The target is peptide-methionine (R)-S-oxide reductase from rosids.

Target sequence: MAAAHGRVVQKTEEEWRAILSPEQFRILRQKGTEIPGTGEYDKFFEDGIFSCVGCKTPLYKSTTKFDSGCGWPAFFEGLPGAINRAPDPDGRSTEITCAVCDGHLGHVTKGEGYDTPTDERHCVNSVSIIFNPQKPPEEAED

Starting minibinder sequence: QRFSLEEIDALLANPNLTPRQRWQVRQFRKLFAVYLAIGLGKMAPQKRRRYRYYRRQYERIRAAQ

Structure prediction before any mutation:
């Protein structure tokens, strides 16, 4: 089953503040955005898995990361069932959140003409994710 | 250890590559062209990191054929 489908992590605001740094809380729980070009993972390319910083759910494989030039880590595909989408109230953009804890990750955009395998760019705050250097043997999913 | 644009282009012509594999080989090809032009030591640190990352992906994909 997609990493955490059926699994839900609910914590009070106080519980989240106890395990997240103030900046992590501002972004993951309060829907903030990190300053472009400042995030740890913006230009970071290593083999592994990026997970939600709050609940540790795996969200993206490194093989879907690409350099979009936008100043944030970009991915063209999330892990199955890991990413929820919520159109913003104004209808102009689509928020992406962790499917397990509802933590704010950033936004997804389509139709930008990158040469990536999908038509999507998940623009993700570095502060919302944490990298685990992992070696799953399967590289090609198709 | 040495690669060539000809070898990379031959792999890109392989119809058995998945779209993800083909995209990764294209990324390596771009960075390898920069490497040929200026050398690894003159690449910016983050570009060197990307070069090494896509070089590993290229080698894995090639070995799997």
């Amino acid at each position: 089953m997609a990493a955490a489908h059926g699994r839900v992590v609910q914590k009070t605001e106080e519980e989240w503040r106890a395990i997240l740094s103030p900046e992590q809380f501002r972004i993951l729980r309060q829907k903030g955005t990190e300053i472009p070009g400042t995030g740890e993972y913006d230009k970071f390319f290593e083999d592994g898995i990026f997970s939600c910083v709050g609940c540790k759910t795996p969200l993206y494989k490194s093989t879907t990361k690409f350099d979009s030039g936008c100043g944030w880590p970009a991915f063209f595909e999330g892990l199955p069932g890991a990413i929820n989408r919520a159109p913003d109230p104004d209808g102009r953009s689509t928020e992406i959140t962790c499917a397990v804890c509802d933590g704010h990750l950033g936004h997804v955009t389509k139709g930008e003409g990158y040469d990536t395998p999908t038509d999507e760019r998940h623009c993700v705050n570095s502060v919302s994710i944490i990298f685990n250097p992992q070696k799953p043997p399967e590289e090609a999913e198709d | 250890q040495r690669f060539s644009l000809e070898e990379i282009d031959a792999l890109l012509a392989n119809p058995n590559l998945t779209p993800r594999q083909r995209w990764q080989v294209r990324q390596f090809r771009k960075l390898f062209a920069v490497y040929l032009a200026i050398g690894l030591g003159k690449m910016a640190p983050q570009k060197r990191r990307r070069y090494r990352y896509y070089r590993r992906q290229y080698e894995r994909i090639r070995a799997a054929q």

All structures and binding outcomes here are computed, not measured.

## Mutant 1

Problem: True or false: Trp23Phe weakens the binder's predicted binding.

Solution: False, it becomes much stronger, and this mutant becomes the parent. In binder helix 2, Phe23 keeps tryptophan's packing against target Phe66, Phe76 and Asp115 to Pro117. Hydrogen bonds to target Asp115 are lost, so a better fit of the smaller ring may outweigh them.

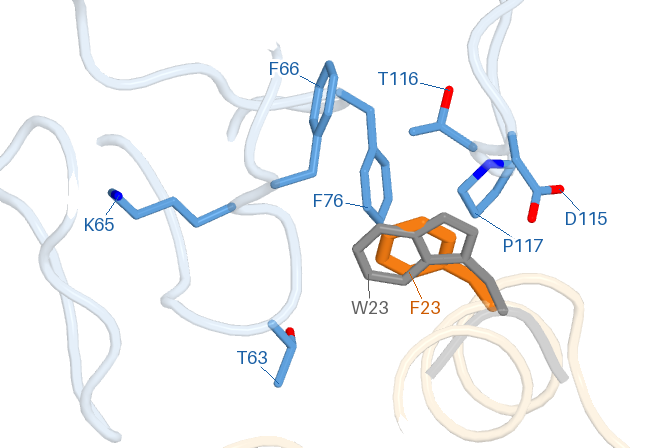
Trp23Phe, with the old side chain gray, the new one orange, and target residues including Phe76 and Pro117 blue. Throughout, dashed lines are the polar contacts of just the one model drawn; the description keeps to bonds found in a majority of the models.

## Mutant 2

Problem: Does predicted binding go down after Pro19Leu/Phe23Met?

Solution: Yes, sharply, and no reliable complex emerges. Binder Pro19 only grazes target Pro117, so losing the well-packed Phe23 ring is the likelier cause, though neither substitution is tested alone.

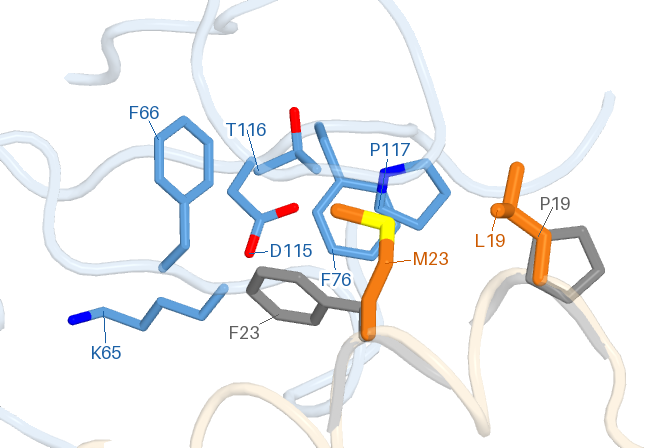
Pro19Leu/Phe23Met overlaid on the parent's pose, near target Phe76 and Pro117.

## Mutant 3

Problem: What is the net predicted effect of Gln21Glu/Arg50Glu on binding?

Solution: A net loss. Binder position 21 makes no lasting contact either way. In helix 3, Glu50 still meets target Phe45, but the salt bridge to target Asp67 gives way to a probably repulsive pairing of acids.

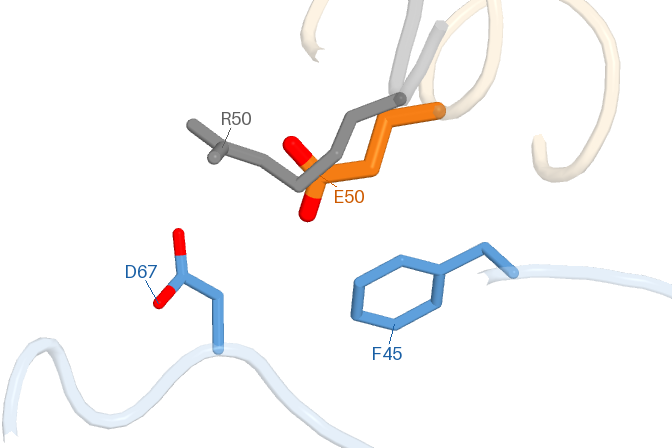
Arg50Glu beside target Phe45 and Asp67.

## Mutant 4

Problem: Is modelled binding enhanced by Gln46Phe/Tyr53Phe?

Solution: Yes, and both helix 3 substitutions are carried forward. Phe46 extends the packing from target Lys43 to Phe45 and Asp67. Phe53 trades a hydrogen bond to target Ser62's backbone for packing against Ser62 and Thr63. Broader packing plausibly helps, but the credit cannot be divided.

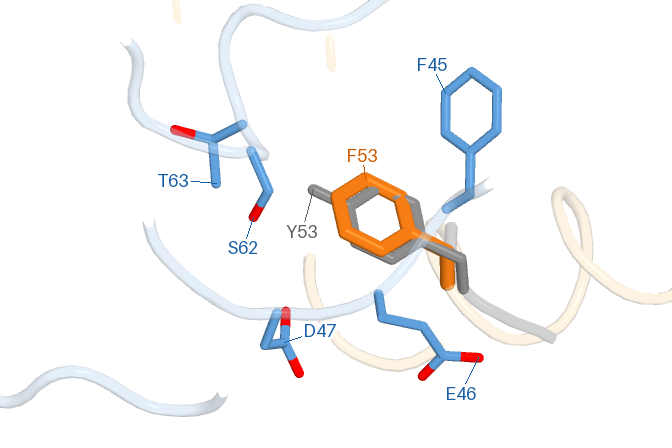
Tyr53Phe among target Phe45, Ser62 and Thr63.

## Mutant 5

Problem: Is Phe23Lys/Arg49Glu predicted to be better, worse or tied?

Solution: Far worse, with no dependable binding pose. Lys23 puts a charge where the parent's ring meets target Phe76 and Pro117, while Glu49 removes the arginine that hydrogen-bonds to target Lys43's backbone. Either could be responsible.

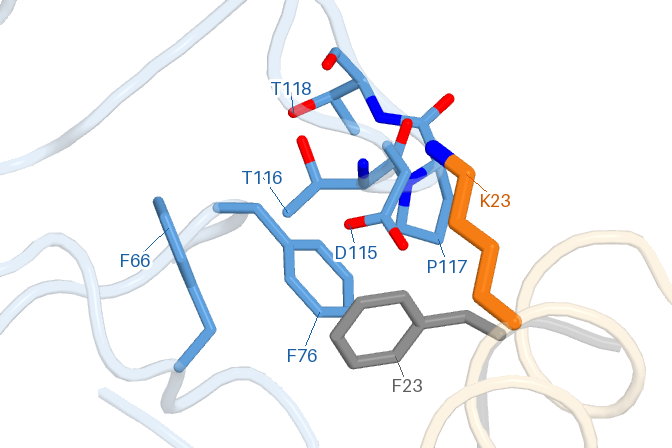
Phe23Lys overlaid on the parent's pose, near target Phe76 and Pro117.

## Mutant 6

Problem: True or false: Arg26Phe/Arg50Met is expected to weaken binding.

Solution: True, greatly, and the binder cannot be placed with confidence. The parent's Arg26 lightly touches target Asp115, and its Arg50 pairs with target Asp67. Removing positive charge near both acids probably hurts.

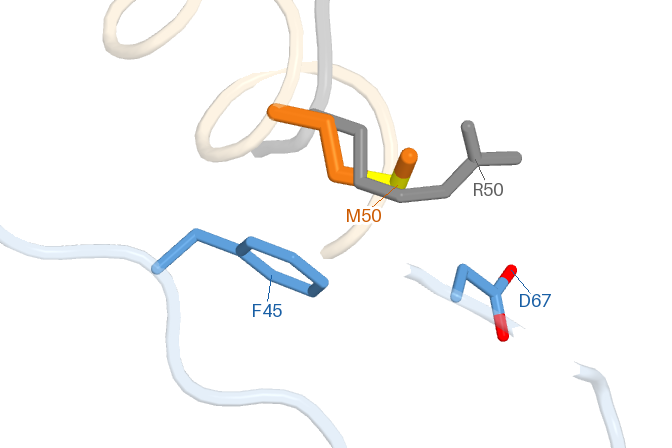
Arg50Met with target Phe45 and Asp67.

## Mutant 7

Problem: After Arg2Lys/Arg50Lys, does computed binding fall?

Solution: No, it rises, making this the new parent. Binder position 2, in a loop, has no steady target contact. Lys50 keeps the packing against target Phe45 and the salt bridge to Asp67, but no longer packs against that acid. These contacts do not explain the gain.

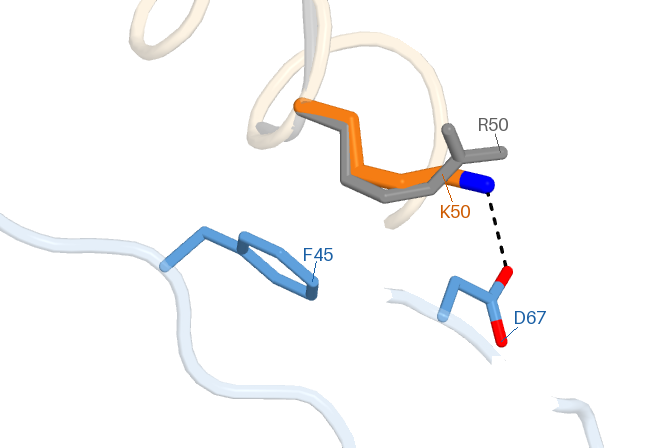
Arg50Lys beside target Phe45 and Asp67.

## Mutant 8

Problem: What net change in binding is predicted for Arg49Glu/Lys50Arg?

Solution: A large loss. Glu49 gives up the hydrogen bond to target Lys43 and sits near negatively charged target Glu46, which loses its salt bridge with binder Arg56. Arg50 fails to pair with target Asp67. Since earlier parents tolerate Arg50, Glu49 is the main suspect.

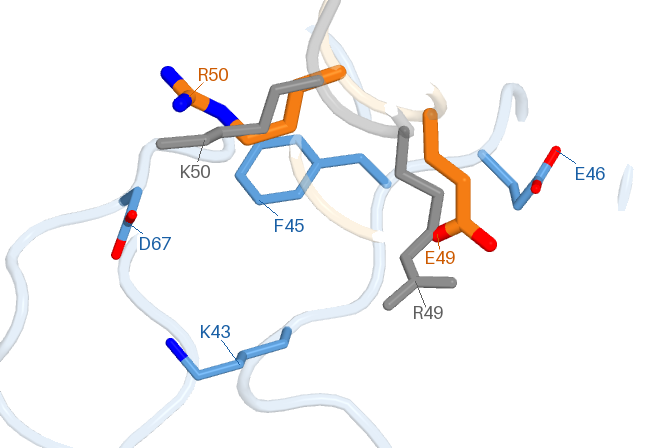
Arg49Glu/Lys50Arg near target Lys43, Glu46 and Asp67.

## Mutant 9

Problem: Does Arg56Met/Gln57Arg enhance predicted binding?

Solution: No, it diminishes it. In helix 3, Met56 merely packs against target Asp47, whereas arginine pairs with both Glu46 and Asp47. Binder Arg57 exchanges a hydrogen bond to Asp47 for packing against target Thr63. Packing seems a poor substitute for these polar links.

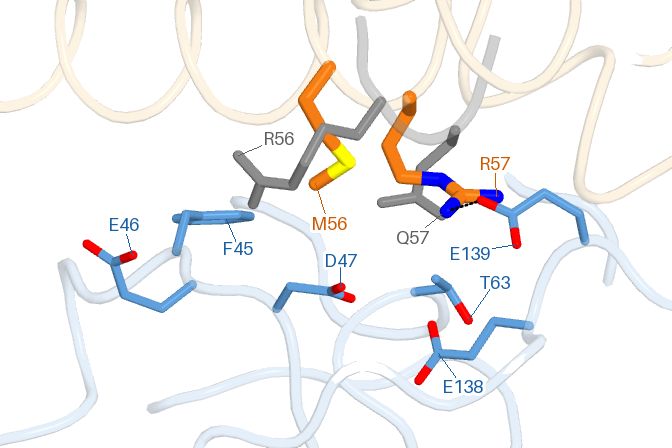
Arg56Met/Gln57Arg near target Glu46, Asp47 and Thr63.

## Mutant 10

Problem: Better, worse or tie: what is the prediction for Phe23Val/Lys50Gln?

Solution: Much worse, without a trustworthy pose. Val23 may be too short to reach target Phe76, and neutral Gln50 cannot form a salt bridge with target Asp67. Their effects cannot be separated.

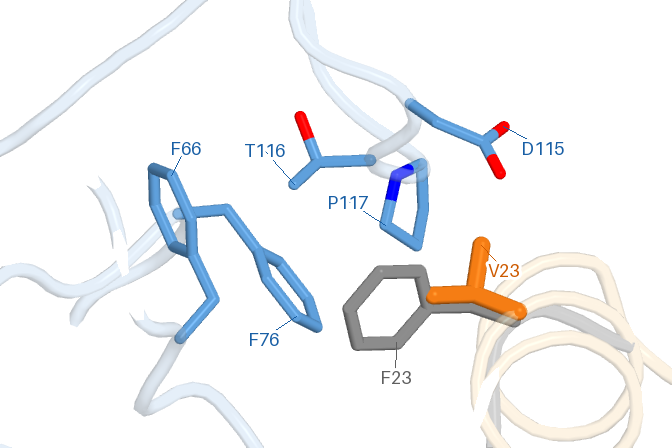
Phe23Val overlaid on the parent's pose, near target Phe76 and Pro117.

## Mutant 11

Problem: True or false: Tyr54Asp makes a weaker predicted binder.

Solution: True. Tyr54 in helix 3 only brushes target Phe45, Lys65 and Phe66, and aspartate holds no steady contact. The cost may be indirect: binder Arg49 loses its hydrogen bond, and target Asp67 switches partners from binder Lys50 to Lys47.

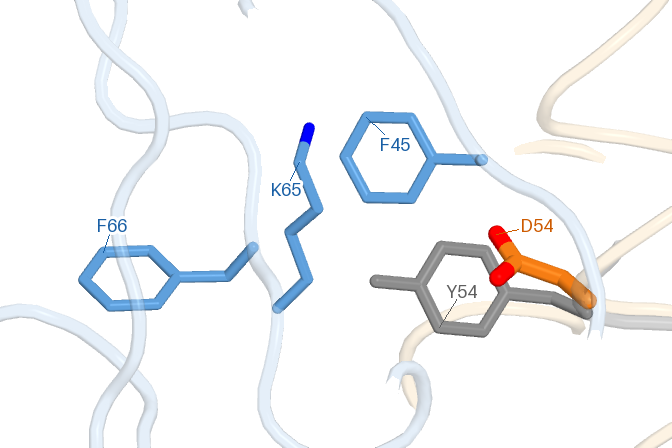
Tyr54Asp near target Phe45, Lys65 and Phe66.

## Mutant 12

Problem: Does modelled binding drop with Phe46Asp?

Solution: Yes, it drops. Asp46 keeps contact with target Lys43 but loses Phe45 and Asp67, while binder Arg49 shifts from target Lys43 to Glu46. This single substitution suggests that the ring's wider packing matters.

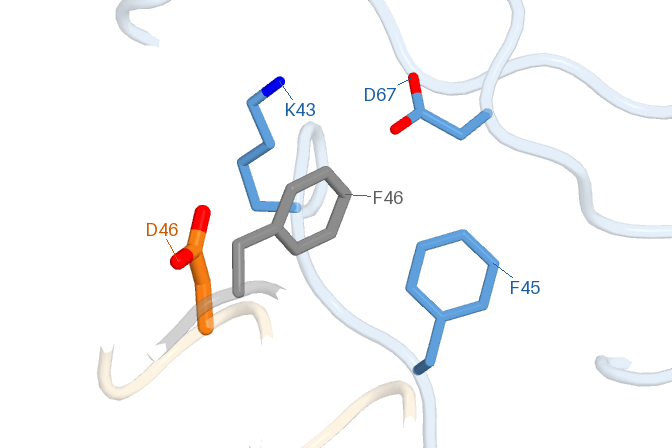
Phe46Asp beside target Lys43, Phe45 and Asp67.

## Mutant 13

Problem: What is the net effect of Lys50Met on computed binding?

Solution: A large loss. Met50 lies against target Thr63 and Phe76 instead of Phe45 and Asp67, and binder Lys30 loses its salt bridge to target Asp115. The charge at position 50 apparently helps hold the binder in place.

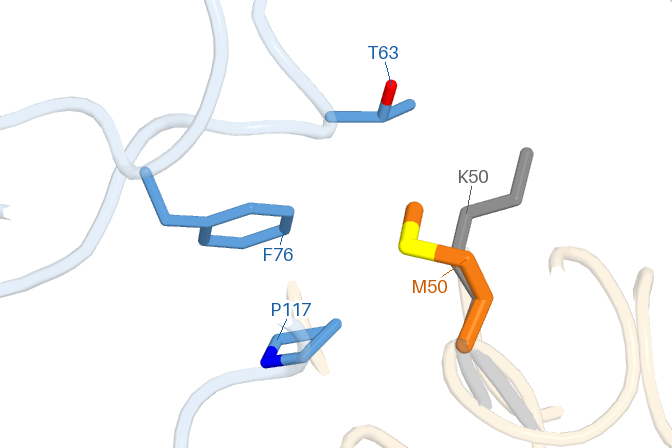
Lys50Met, with the parent overlaid on the new pose, near target Thr63 and Phe76.

## Mutant 14

Problem: Is Gln57Met expected to enhance binding?

Solution: No, it greatly diminishes it. Methionine cannot keep glutamine's hydrogen bond to target Asp47 and only skims Asp47 and Thr63. Binder Phe53 also loses its packing against Asp47, so the hydrogen bond may secure this end of helix 3.

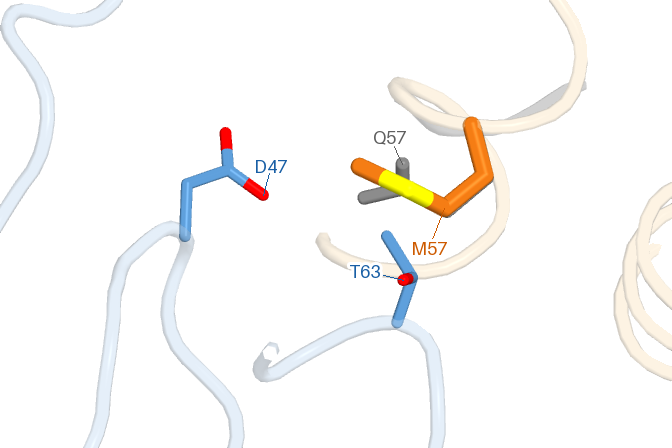
Gln57Met near target Asp47 and Thr63.

## Mutant 15

Problem: Does Phe46Tyr/Arg60His come out better, worse or tied in the predictions?

Solution: Worse. Tyr46 replaces packing against target Asp67 with a hydrogen bond, while His60 in helix 3 loses arginine's salt bridge to target Asp47. Binder Arg49 and Arg56 each lose a polar link too. Together these losses probably outweigh the new bond.

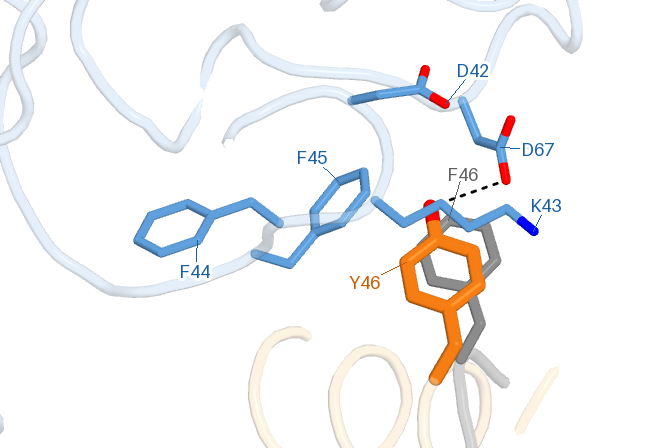
Phe46Tyr beside target Lys43, Phe45 and Asp67.

## Mutant 16

Problem: True or false: Lys30Glu/Arg49Leu weakens modelled binding.

Solution: True, severely, leaving no convincing complex. Glu30 in helix 2 puts an acid where lysine pairs with target Asp115, and the Leu49 side chain cannot hydrogen-bond to target Lys43. Both may contribute.

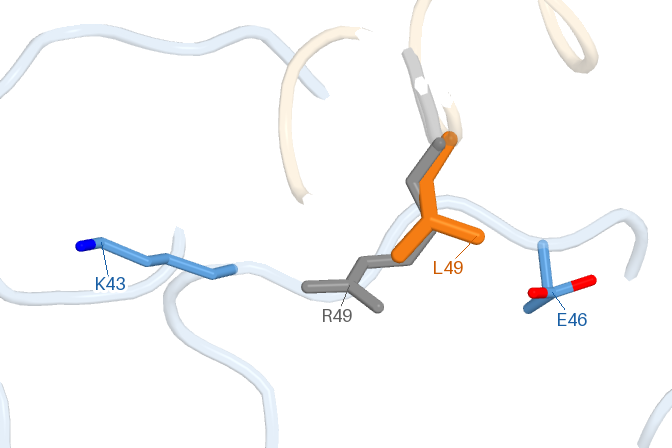
Arg49Leu overlaid on the parent's pose, near target Lys43 and Glu46.

## Mutant 17

Problem: Does predicted binding decline after Arg56Asn?

Solution: Yes. The salt bridges to target Glu46 and Asp47 disappear, leaving faint contact with target Asp47 and Pro136. Asparagine presumably lacks both the reach and the charge this acidic loop favors.

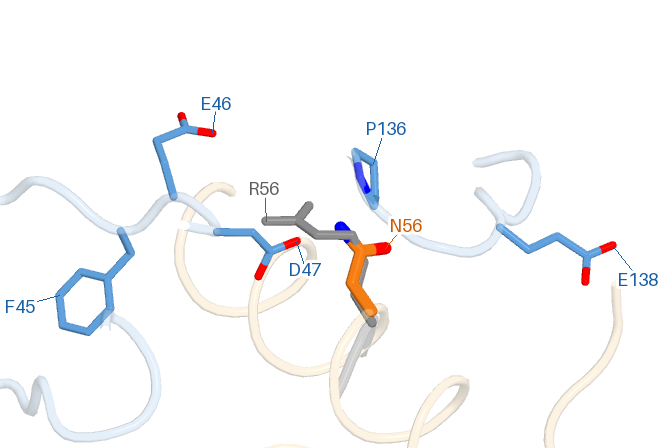
Arg56Asn near target Glu46, Asp47 and Pro136.

## Mutant 18

Problem: What net effect on binding is expected from Phe23Gln/Phe46Gln?

Solution: A large loss, with no reliable placement of the binder. Glutamines replace the rings that cover target Phe76 and Phe45, probably weakening both hydrophobic patches at once.

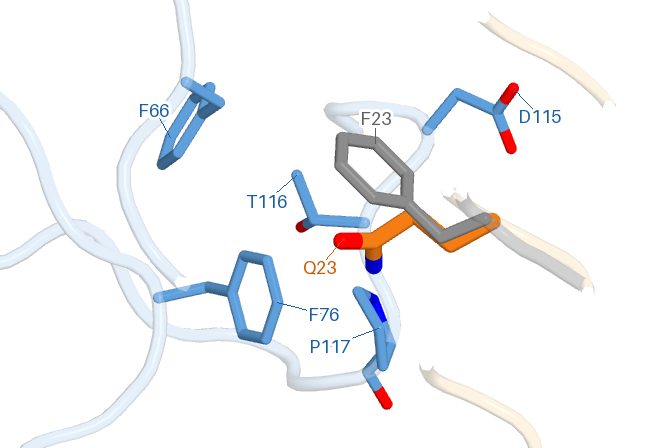
Phe23Gln overlaid on the parent's pose, near target Phe76 and Pro117.

## What the target wants

The best design overall is mutant 7, which carries Arg2Lys/Trp23Phe/Gln46Phe/Arg50Lys/Tyr53Phe. It is predicted to bind far better than the start, through a confidently modelled interface.

Final sequence: QKFSLEEIDALLANPNLTPRQRFQVRQFRKLFAVYLAIGLGKMAPFKRRKYRFYRRQYERIRAAQ

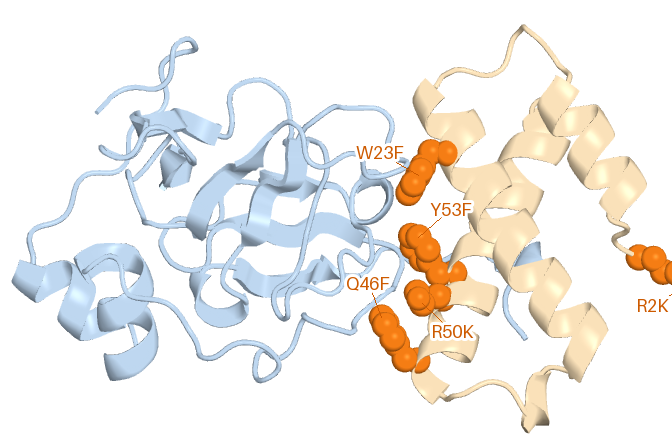
The final complex, with the target pale blue, the binder pale orange, and side chains that differ from the start as orange spheres.

The predictions favor phenylalanines on two target patches: binder position 23 against target Phe76 and Pro117, and positions 46 and 53 around target Phe45. At 23, phenylalanine outperforms tryptophan, and every nonaromatic replacement leaves the pose uncertain, though each comes with a second substitution.

Around these rings, the predictions favor positive charges facing the target's acidic loops: binder Lys50 for target Asp67, Arg56 for target Glu46 and Asp47, and, on less direct evidence, Arg60 for target Asp47 and Arg26 and Lys30 for target Asp115. They also favor hydrogen-bond donors, with binder Gln57 reaching target Asp47 and binder Arg49 reaching the backbone of target Lys43.

They disfavor methionine at binder positions 50 and 57, asparagine at 56, and aspartate at 46 and 54. Glutamate at 30, 49 or 50, tested only alongside other substitutions, also appears poorly suited to this acidic surface.